# Mutations in a helical minibinder against a hemerythrin-like domain

A glutamate lies at the centre of the target site, where both helices of the starting binder reach it. The target is a hemerythrin-like domain-containing protein from the Bacteroidota/Chlorobiota group, and the binder is an 85-residue miniprotein. All structures and binding outcomes described here are computed, not measured.

Target sequence: MNQAIELLDKEHKFILTAIEKADALFNSVISGDSDISGMKKFIEFFRNYTDKYHHQKEEEILFPEMSKRNELLEDGVIKEMFENHEDFREMMRNIESEIDNNNVDSAYKLFNEYSEALKDHIAVEDDEVFQMAESLMSDDEMDNIYFRFLDNDRELGDKEKSDMEEWIK

Starting binder: MSPRSRRAQLLQRMRELRQQMAANIYVQGRVVARIRSLQAEAAREGGERRAQLEAIIGRAQGRLATRQRELEISLERFQAVEAML

Here is the predicted structure of the unmutated complex.
Amino acid sequence: MNQAIELLDKEHKFILTAIEKADALFNSVISGDSDISGMKKFIEFFRNYTDKYHHQKEEEILFPEMSKRNELLEDGVIKEMFENHEDFREMMRNIESEIDNNNVDSAYKLFNEYSEALKDHIAVEDDEVFQMAESLMSDDEMDNIYFRFLDNDRELGDKEKSDMEEWIK
Amino acid sequence: MSPRSRRAQLLQRMRELRQQMAANIYVQGRVVARIRSLQAEAAREGGERRAQLEAIIGRAQGRLATRQRELEISLERFQAVEAML
């Protein structure tokens, strides 16, 4: 497996862990055992780690390079991935609004919709998009993408990224 | 462009198209397997969970149809390049 795909796959594992832990916290809040304020740090994770670090690398680096090499993908799965990312941004805003209004049951319902959509999105990337990327690009081209991923994360902040990964462990 | 250079470009294009078609076929197999897994899960569910799974299945079926059309186009392109040799 190429280092670029390995990096994104590792990030998927942290995101899936965050979904699991956020779900557990929601259930604890609903049963009266925890405070809903803990969800704010998970919202920060989904906006920052998932959207700013992970999705930005895909949208600005991976997907454009794939579309250059096979334009048939641009209006197919790649368009779907971009649309999913925009939907996730809107869903997260709605979840935060319900949390801010103390609408715990509504917030949890929206979170379930978000988490199921995000899990399916990750499965599509793992099963379809990343397989296509490896077929479209040489090892040298994938190495270039990997270094562009590292540059992206450095510009956003390597320490902030690793802190979020350590927190979600 | 020389005839030798043009032939090399056409042969390279055919290799690229074969690689794209092989990846497409592989991906179609993974999508079919996922659809079957989701259908089995949906059969065990009701209510909102079943509706959610059925929506996911529908989108996967759409992606499968799109992959099939892409394969057809790639094959047509391959044949067109082959005819230029």

The central glutamate is target Glu128. It belongs to a largely helical, acidic surface that includes Glu80, Glu116, Asp120 and Asp127, with nonpolar side chains at Leu72, Val77 and Met132. Each mutant is made from the best design so far, called the parent sequence, and compared with it. All mutations are in the binder.

1. G29Q/S37E changes two positions in the first helix, neither in stable contact with the target. The predicted effect on binding is essentially nil. Gln29 and Glu37 also stay clear of the target, which probably explains why the added bulk and charge matter so little. The parent sequence is retained.

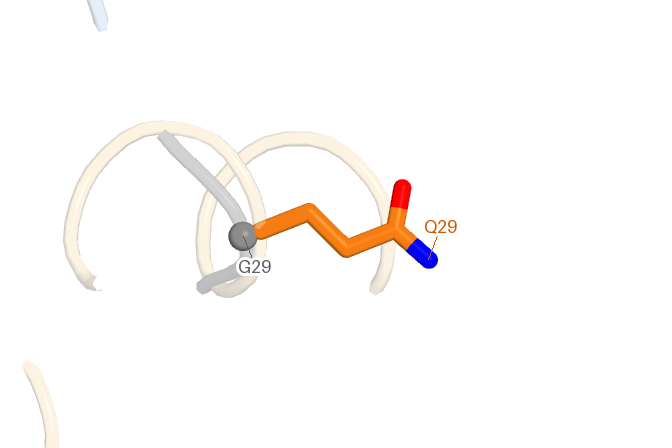
Close-up of G29Q, with no target residue near enough to draw; close-ups show the old side chain in gray, the new one in orange and target residues in blue. Only one of the repeated predictions is pictured each time, with dashes for its possible hydrogen bonds; the description keeps to bonds found in a majority of the models.

2. V31A/R34M replaces Val31, which rests against target Glu128, and Arg34, which forms a salt bridge with target Asp120 and touches Ala123. Predicted binding deteriorates sharply. Ala31 only grazes target Glu128, and Met34 only grazes Ala123 and Asp127. Methionine has length but no charge to pair with an aspartate, so lost charge pairing and thinner packing may both contribute.

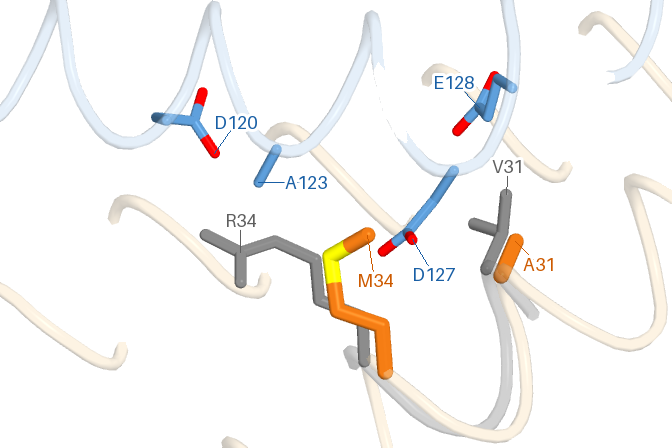
R34M and V31A beside target Asp120, Ala123, Asp127 and Glu128.

3. R49N/R63N replaces two arginines in the second helix. Arg49 pairs with target Glu116, while Arg63 lies against target Val124 and bridges Glu80 and Glu128. In the model, the mutations severely impair binding. The binder adopts a different pose, with Asn49 free of the target and Asn63 hydrogen-bonded to the backbone of target Ser31, outside the original site. Short, neutral asparagines presumably cannot hold the acidic surface as the arginines do.

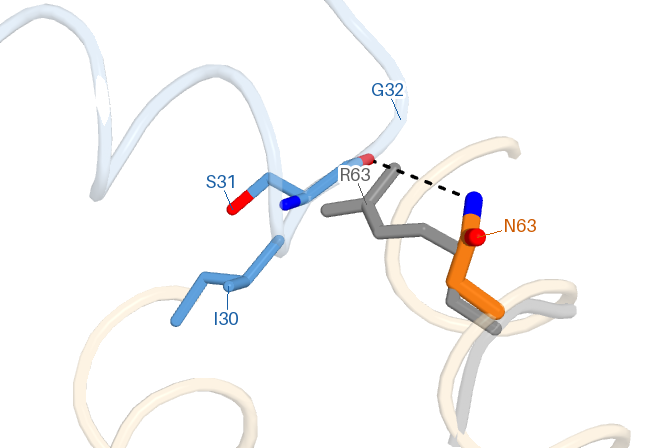
R63N near target Ile30, Ser31 and Gly32, with the parent binder overlaid on the mutant's pose.

4. R30F/R63K alters Arg30, the salt-bridge partner of target Asp127, and Arg63, which spans target Glu80 and Glu128. Introducing these mutations greatly lowers predicted affinity. The mutant cannot be placed reliably, so its contacts are unknown. Phenylalanine cannot form a salt bridge, and lysine lacks the broad guanidinium group that helps arginine engage two carboxylates. Either change could be responsible.

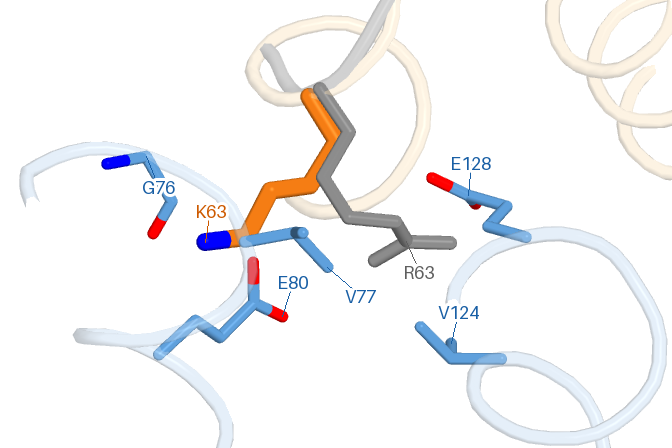
R63K with target Gly76, Val77, Glu80, Val124 and Glu128, the mutant overlaid on the parent's pose.

5. R63N/E70G combines replacement of the bridging Arg63 with that of Glu70, which lies against target Leu72. The modelled complex forms far less readily than that of the parent sequence. Asn63 again meets target Ser31 in a different pose, and Gly70 has no lasting contact. The same relocation in mutants 3 and 5 points to their shared R63N, although glycine may also destabilize the helix.

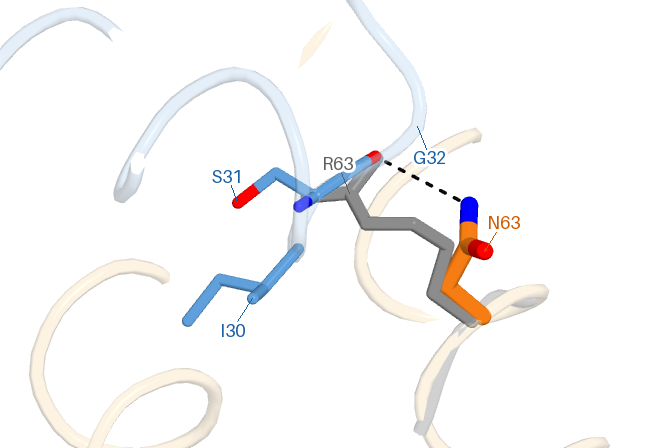
R63N near target Ile30, Ser31 and Gly32, with the parent binder superimposed on this mutant's pose.

6. E48Y/I73Y puts tyrosines in place of Glu48, which pairs with target Lys109, and Ile73, which touches target Leu72. The mutant is expected to keep roughly the same affinity. Tyr48 hydrogen-bonds to target Glu113, and Tyr73 maintains the contact with Leu72. One peripheral polar contact seems to substitute for another, and an aromatic ring appears acceptable beside the leucine. Neither mutation is carried forward.

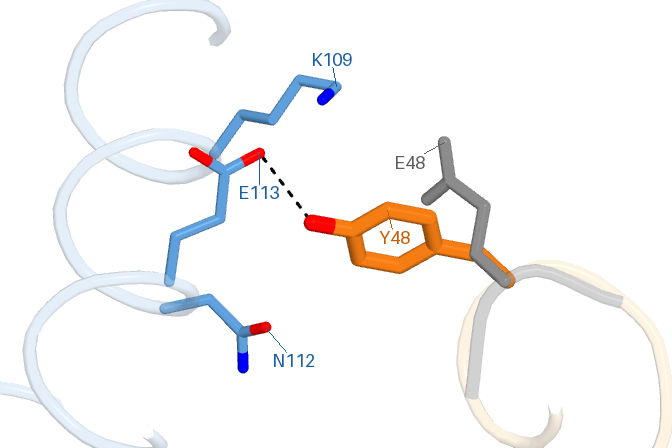
E48Y beside target Lys109, Asn112 and Glu113.

7. Y26H/S74I changes Tyr26, which leans on target Gln131, and Ser74, which only brushes target Leu72. The pair is predicted to improve binding and is adopted into the parent sequence. His26 hydrogen-bonds to target Gln131, which binder Arg30 now also touches, and Ile74 settles against Leu72. Binder Glu48 loses its salt bridge, and Arg67 loosens from target Glu128 and Met132. Better nonpolar cover for the leucine and the new hydrogen bond are both plausible sources of the gain.

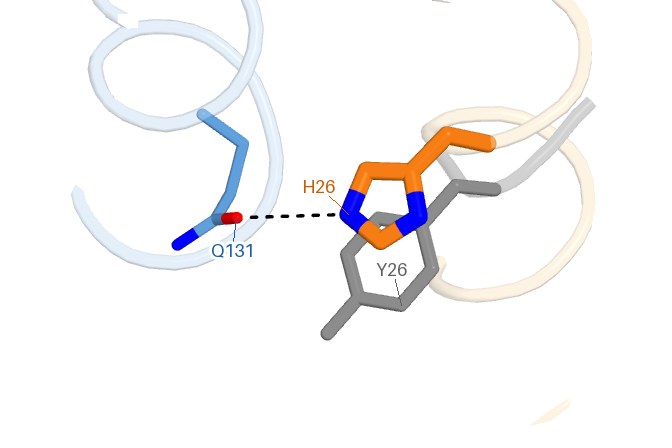
Y26H beside target Gln131.

8. R34K/I56R alters two residues that meet target Asp120, Arg34 through a salt bridge and Ile56 through packing. Predicted binding holds steady. Lys34 turns to pair with target Asp127, Arg56 takes up a salt bridge with Asp120, and binder Gln52 gains contact with target Glu116. Both aspartates thus have positive partners, which may explain the tolerance. The parent sequence is unchanged.

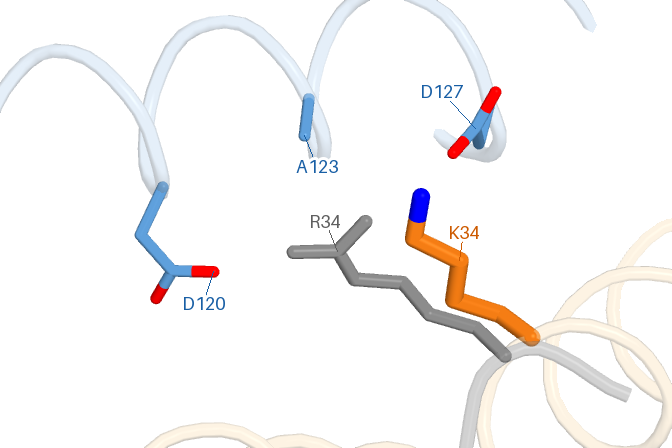
R34K with target Asp120, Ala123 and Asp127.

9. A23L/I56T replaces Ala23, in slight contact with target Met132 and Ser135, and Ile56, which rests on target Asp120. The modelled mutant appears to bind less well. Leu23 presses more closely on Met132 and Ser135, Thr56 still touches Asp120, and the second helix gains polar contacts. However, binder Gln19 and Gln20 lose their hydrogen bonds to the backbone of target Ser135 and Arg69. The leucine may wedge this end of the first helix away, though an effect of Thr56 is not excluded.

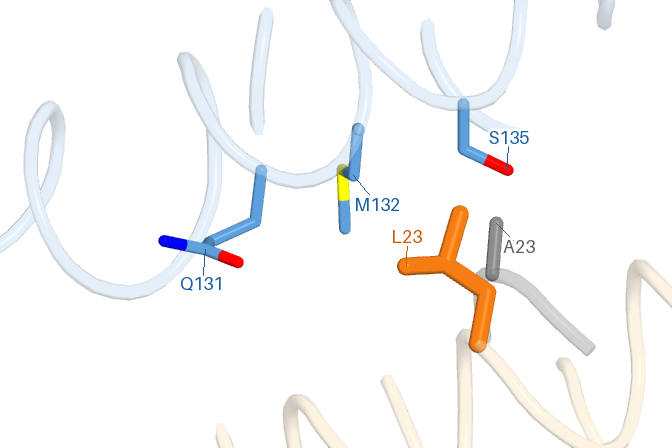
A23L with target Gln131, Met132 and Ser135.

10. V27H/E70N changes Val27, seated against target Glu128 and Met132, and Glu70, next to target Leu72. These mutations lower predicted affinity by a wide margin. The pose shifts: His27 touches target Ala123 and hydrogen-bonds to Asp127, while Asn70 touches Gly76 and hydrogen-bonds to Glu80. A polar ring may fit poorly in the valine's place, but the loss of Glu70 could also contribute.

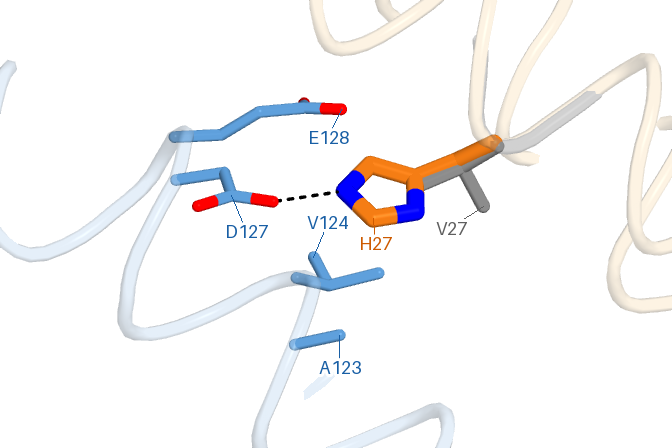
V27H with target Ala123, Val124, Asp127 and Glu128, the parent binder overlaid on the mutant's pose.

11. V27I/R34A enlarges Val27, next to target Glu128 and Met132, and truncates Arg34, the partner of target Asp120. In the prediction, this mutant associates much less readily than the parent sequence. Ile27 keeps the valine's contacts and also touches target Gln131, and binder Arg67 regains Met132, but Ala34 no longer reaches the target. As in mutant 2, removing the positive charge at position 34 is a likely cause.

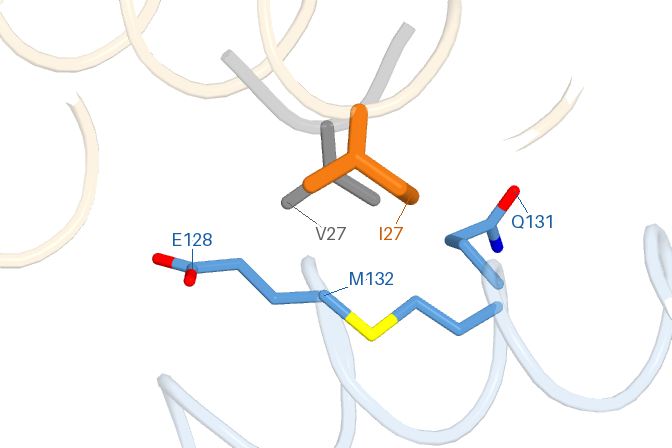
V27I with target Glu128, Gln131 and Met132.

12. R67Y/E82R replaces Arg67, now only loosely touching target Gly76, Val77, Glu128 and Met132, and Glu82, which lies off the interface. The mutant is expected to gain affinity and becomes the parent sequence. Tyr67 lies against target Val77 and Met132 and hydrogen-bonds to Glu128, a good match for a nonpolar ring with a polar tip. Arg82 makes no persistent contact, although its charge could favor an acidic target at longer range.

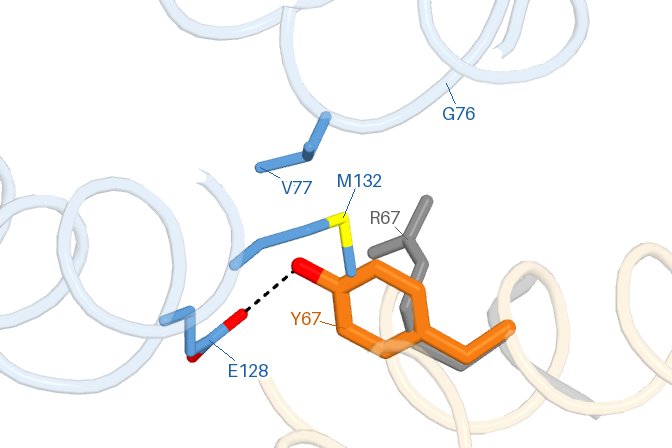
R67Y with target Gly76, Val77, Glu128 and Met132.

13. H26N/R63M changes His26, hydrogen-bonded to target Gln131, and Arg63, between target Glu80 and Glu128. The computed effect is a large reduction in binding. The binder sits differently, with Asn26 bonded to target Ser135 and Met63 away from the target. A long side chain without charge seems insufficient at position 63, though this mutant alone cannot separate the two mutations.

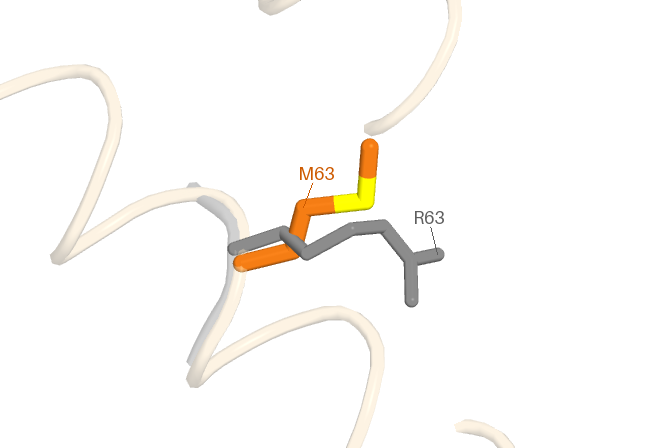
R63M, with the parent binder overlaid on the mutant's pose and no target residue near enough to draw.

14. Y67R/I73H reverts Tyr67, which contacts target Val77, Glu128 and Met132, and replaces Ile73 beside target Leu72. Modelled binding deteriorates markedly. Arg67 forms a salt bridge with Glu128 but lacks the ring's nonpolar contacts, and His73 scarcely reaches Leu72. Binder Gln19 and Ala23 also lose contacts with target Leu136 and Ser135, respectively. The result suggests that a salt bridge cannot make up for weaker packing at these two positions together.

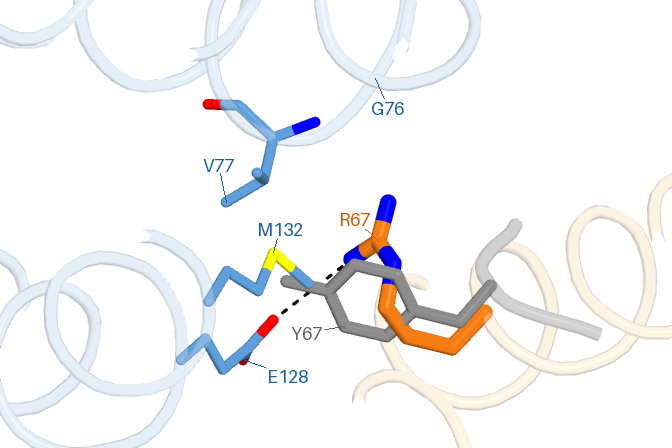
Y67R with target Gly76, Val77, Glu128 and Met132.

15. H26N/A51E replaces His26, the hydrogen-bond partner of target Gln131, and Ala51, which does not engage the target. In the model, binding appears largely unaffected, and the parent sequence stands. Asn26 only skims Gln131, but binder Arg30 gains a hydrogen bond to it, perhaps offsetting small losses nearby. Glu51 remains off the interface. Tolerance of H26N here implicates R63M in the outcome of mutant 13.

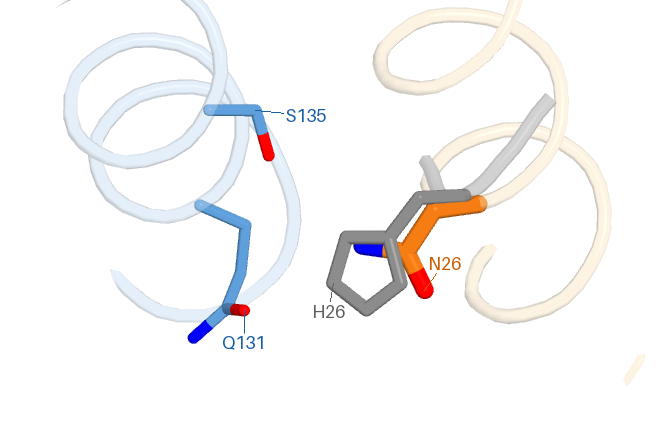
H26N with target Gln131 and Ser135.

16. Q19R/R59H changes Gln19, which hydrogen-bonds to the backbone of target Ser135 and Leu136, and Arg59, which pairs with target Asp120. Introducing the pair strongly lowers predicted affinity. In the altered pose, Arg19 makes only glancing contact with target Glu128, and His59 is disengaged. Histidine is shorter than arginine and mostly neutral, and arginine may not reproduce the glutamine's backbone bonds, so either loss could unseat the binder.

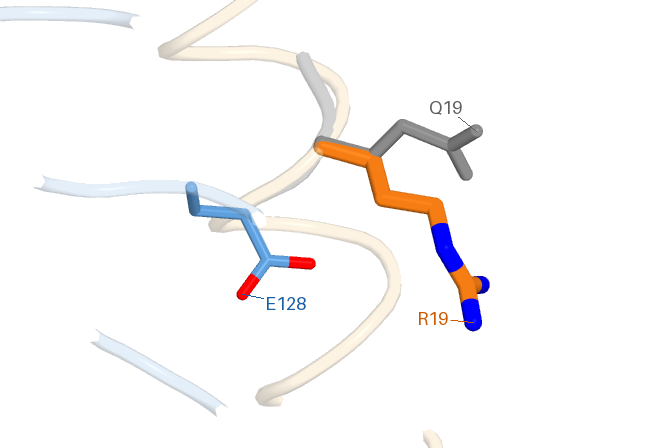
Q19R near target Glu128, with the parent binder overlaid on the mutant's pose.

17. V27I/Q52N alters Val27, which touches target Glu128, Gln131 and Met132, and Gln52, at the fringe of target Glu116. The mutant is predicted to associate about as readily as the parent sequence and is not adopted. Both new residues keep their predecessors' contacts, although binder Arg49 loses target Glu116 and Tyr67 loses Met132. Isoleucine seems an acceptable substitute for valine, which supports R34A as the main liability in mutant 11.

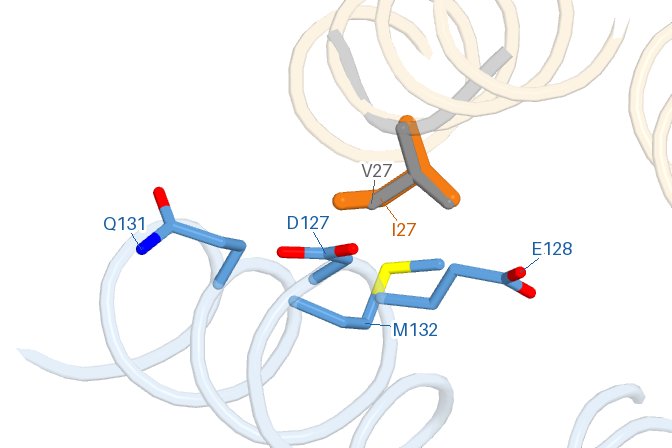
V27I with target Asp127, Glu128, Gln131 and Met132.

The best design overall is mutant 12, which carries Y26H/R67Y/S74I/E82R. It is predicted to bind far better than the starting binder, and its interface is modelled with confidence.

Final binder: MSPRSRRAQLLQRMRELRQQMAANIHVQGRVVARIRSLQAEAAREGGERRAQLEAIIGRAQGRLATYQRELEIILERFQAVRAML

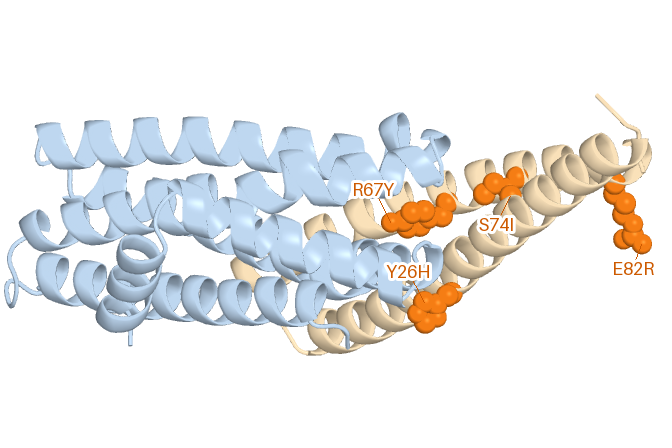
The final complex, with the target in pale blue, the binder in pale orange and side chains that differ from the start as orange spheres.

The predictions favor a binder that places positive side chains directly on the target's carboxylates. The strongest case is binder Arg63, bridging target Glu80 and Glu128: every mutant replacing it, even with lysine, fares far worse, though each carries a second mutation. Position 34 also appears to need a positive charge, with lysine tolerated alongside Arg56. Binder Arg30 and Arg59, facing target Asp127 and Asp120, are worth keeping on less direct evidence.

Around these charges, the models favor close nonpolar packing: valine or isoleucine at binder position 27, valine at 31, and tyrosine at 67 to cover target Val77 and Met132 while bonding to Glu128. Target Leu72 is suited by isoleucine or tyrosine at binder position 73 and isoleucine at 74. Binder Gln19 and Gln20 secure one end through the target backbone, while positions 26 and 48 allow some variation.

The changes to avoid, on these predictions, are neutral residues at binder positions 34 and 63 and, more tentatively, histidine at 27 or 73, loss of Glu70, and added bulk at 23.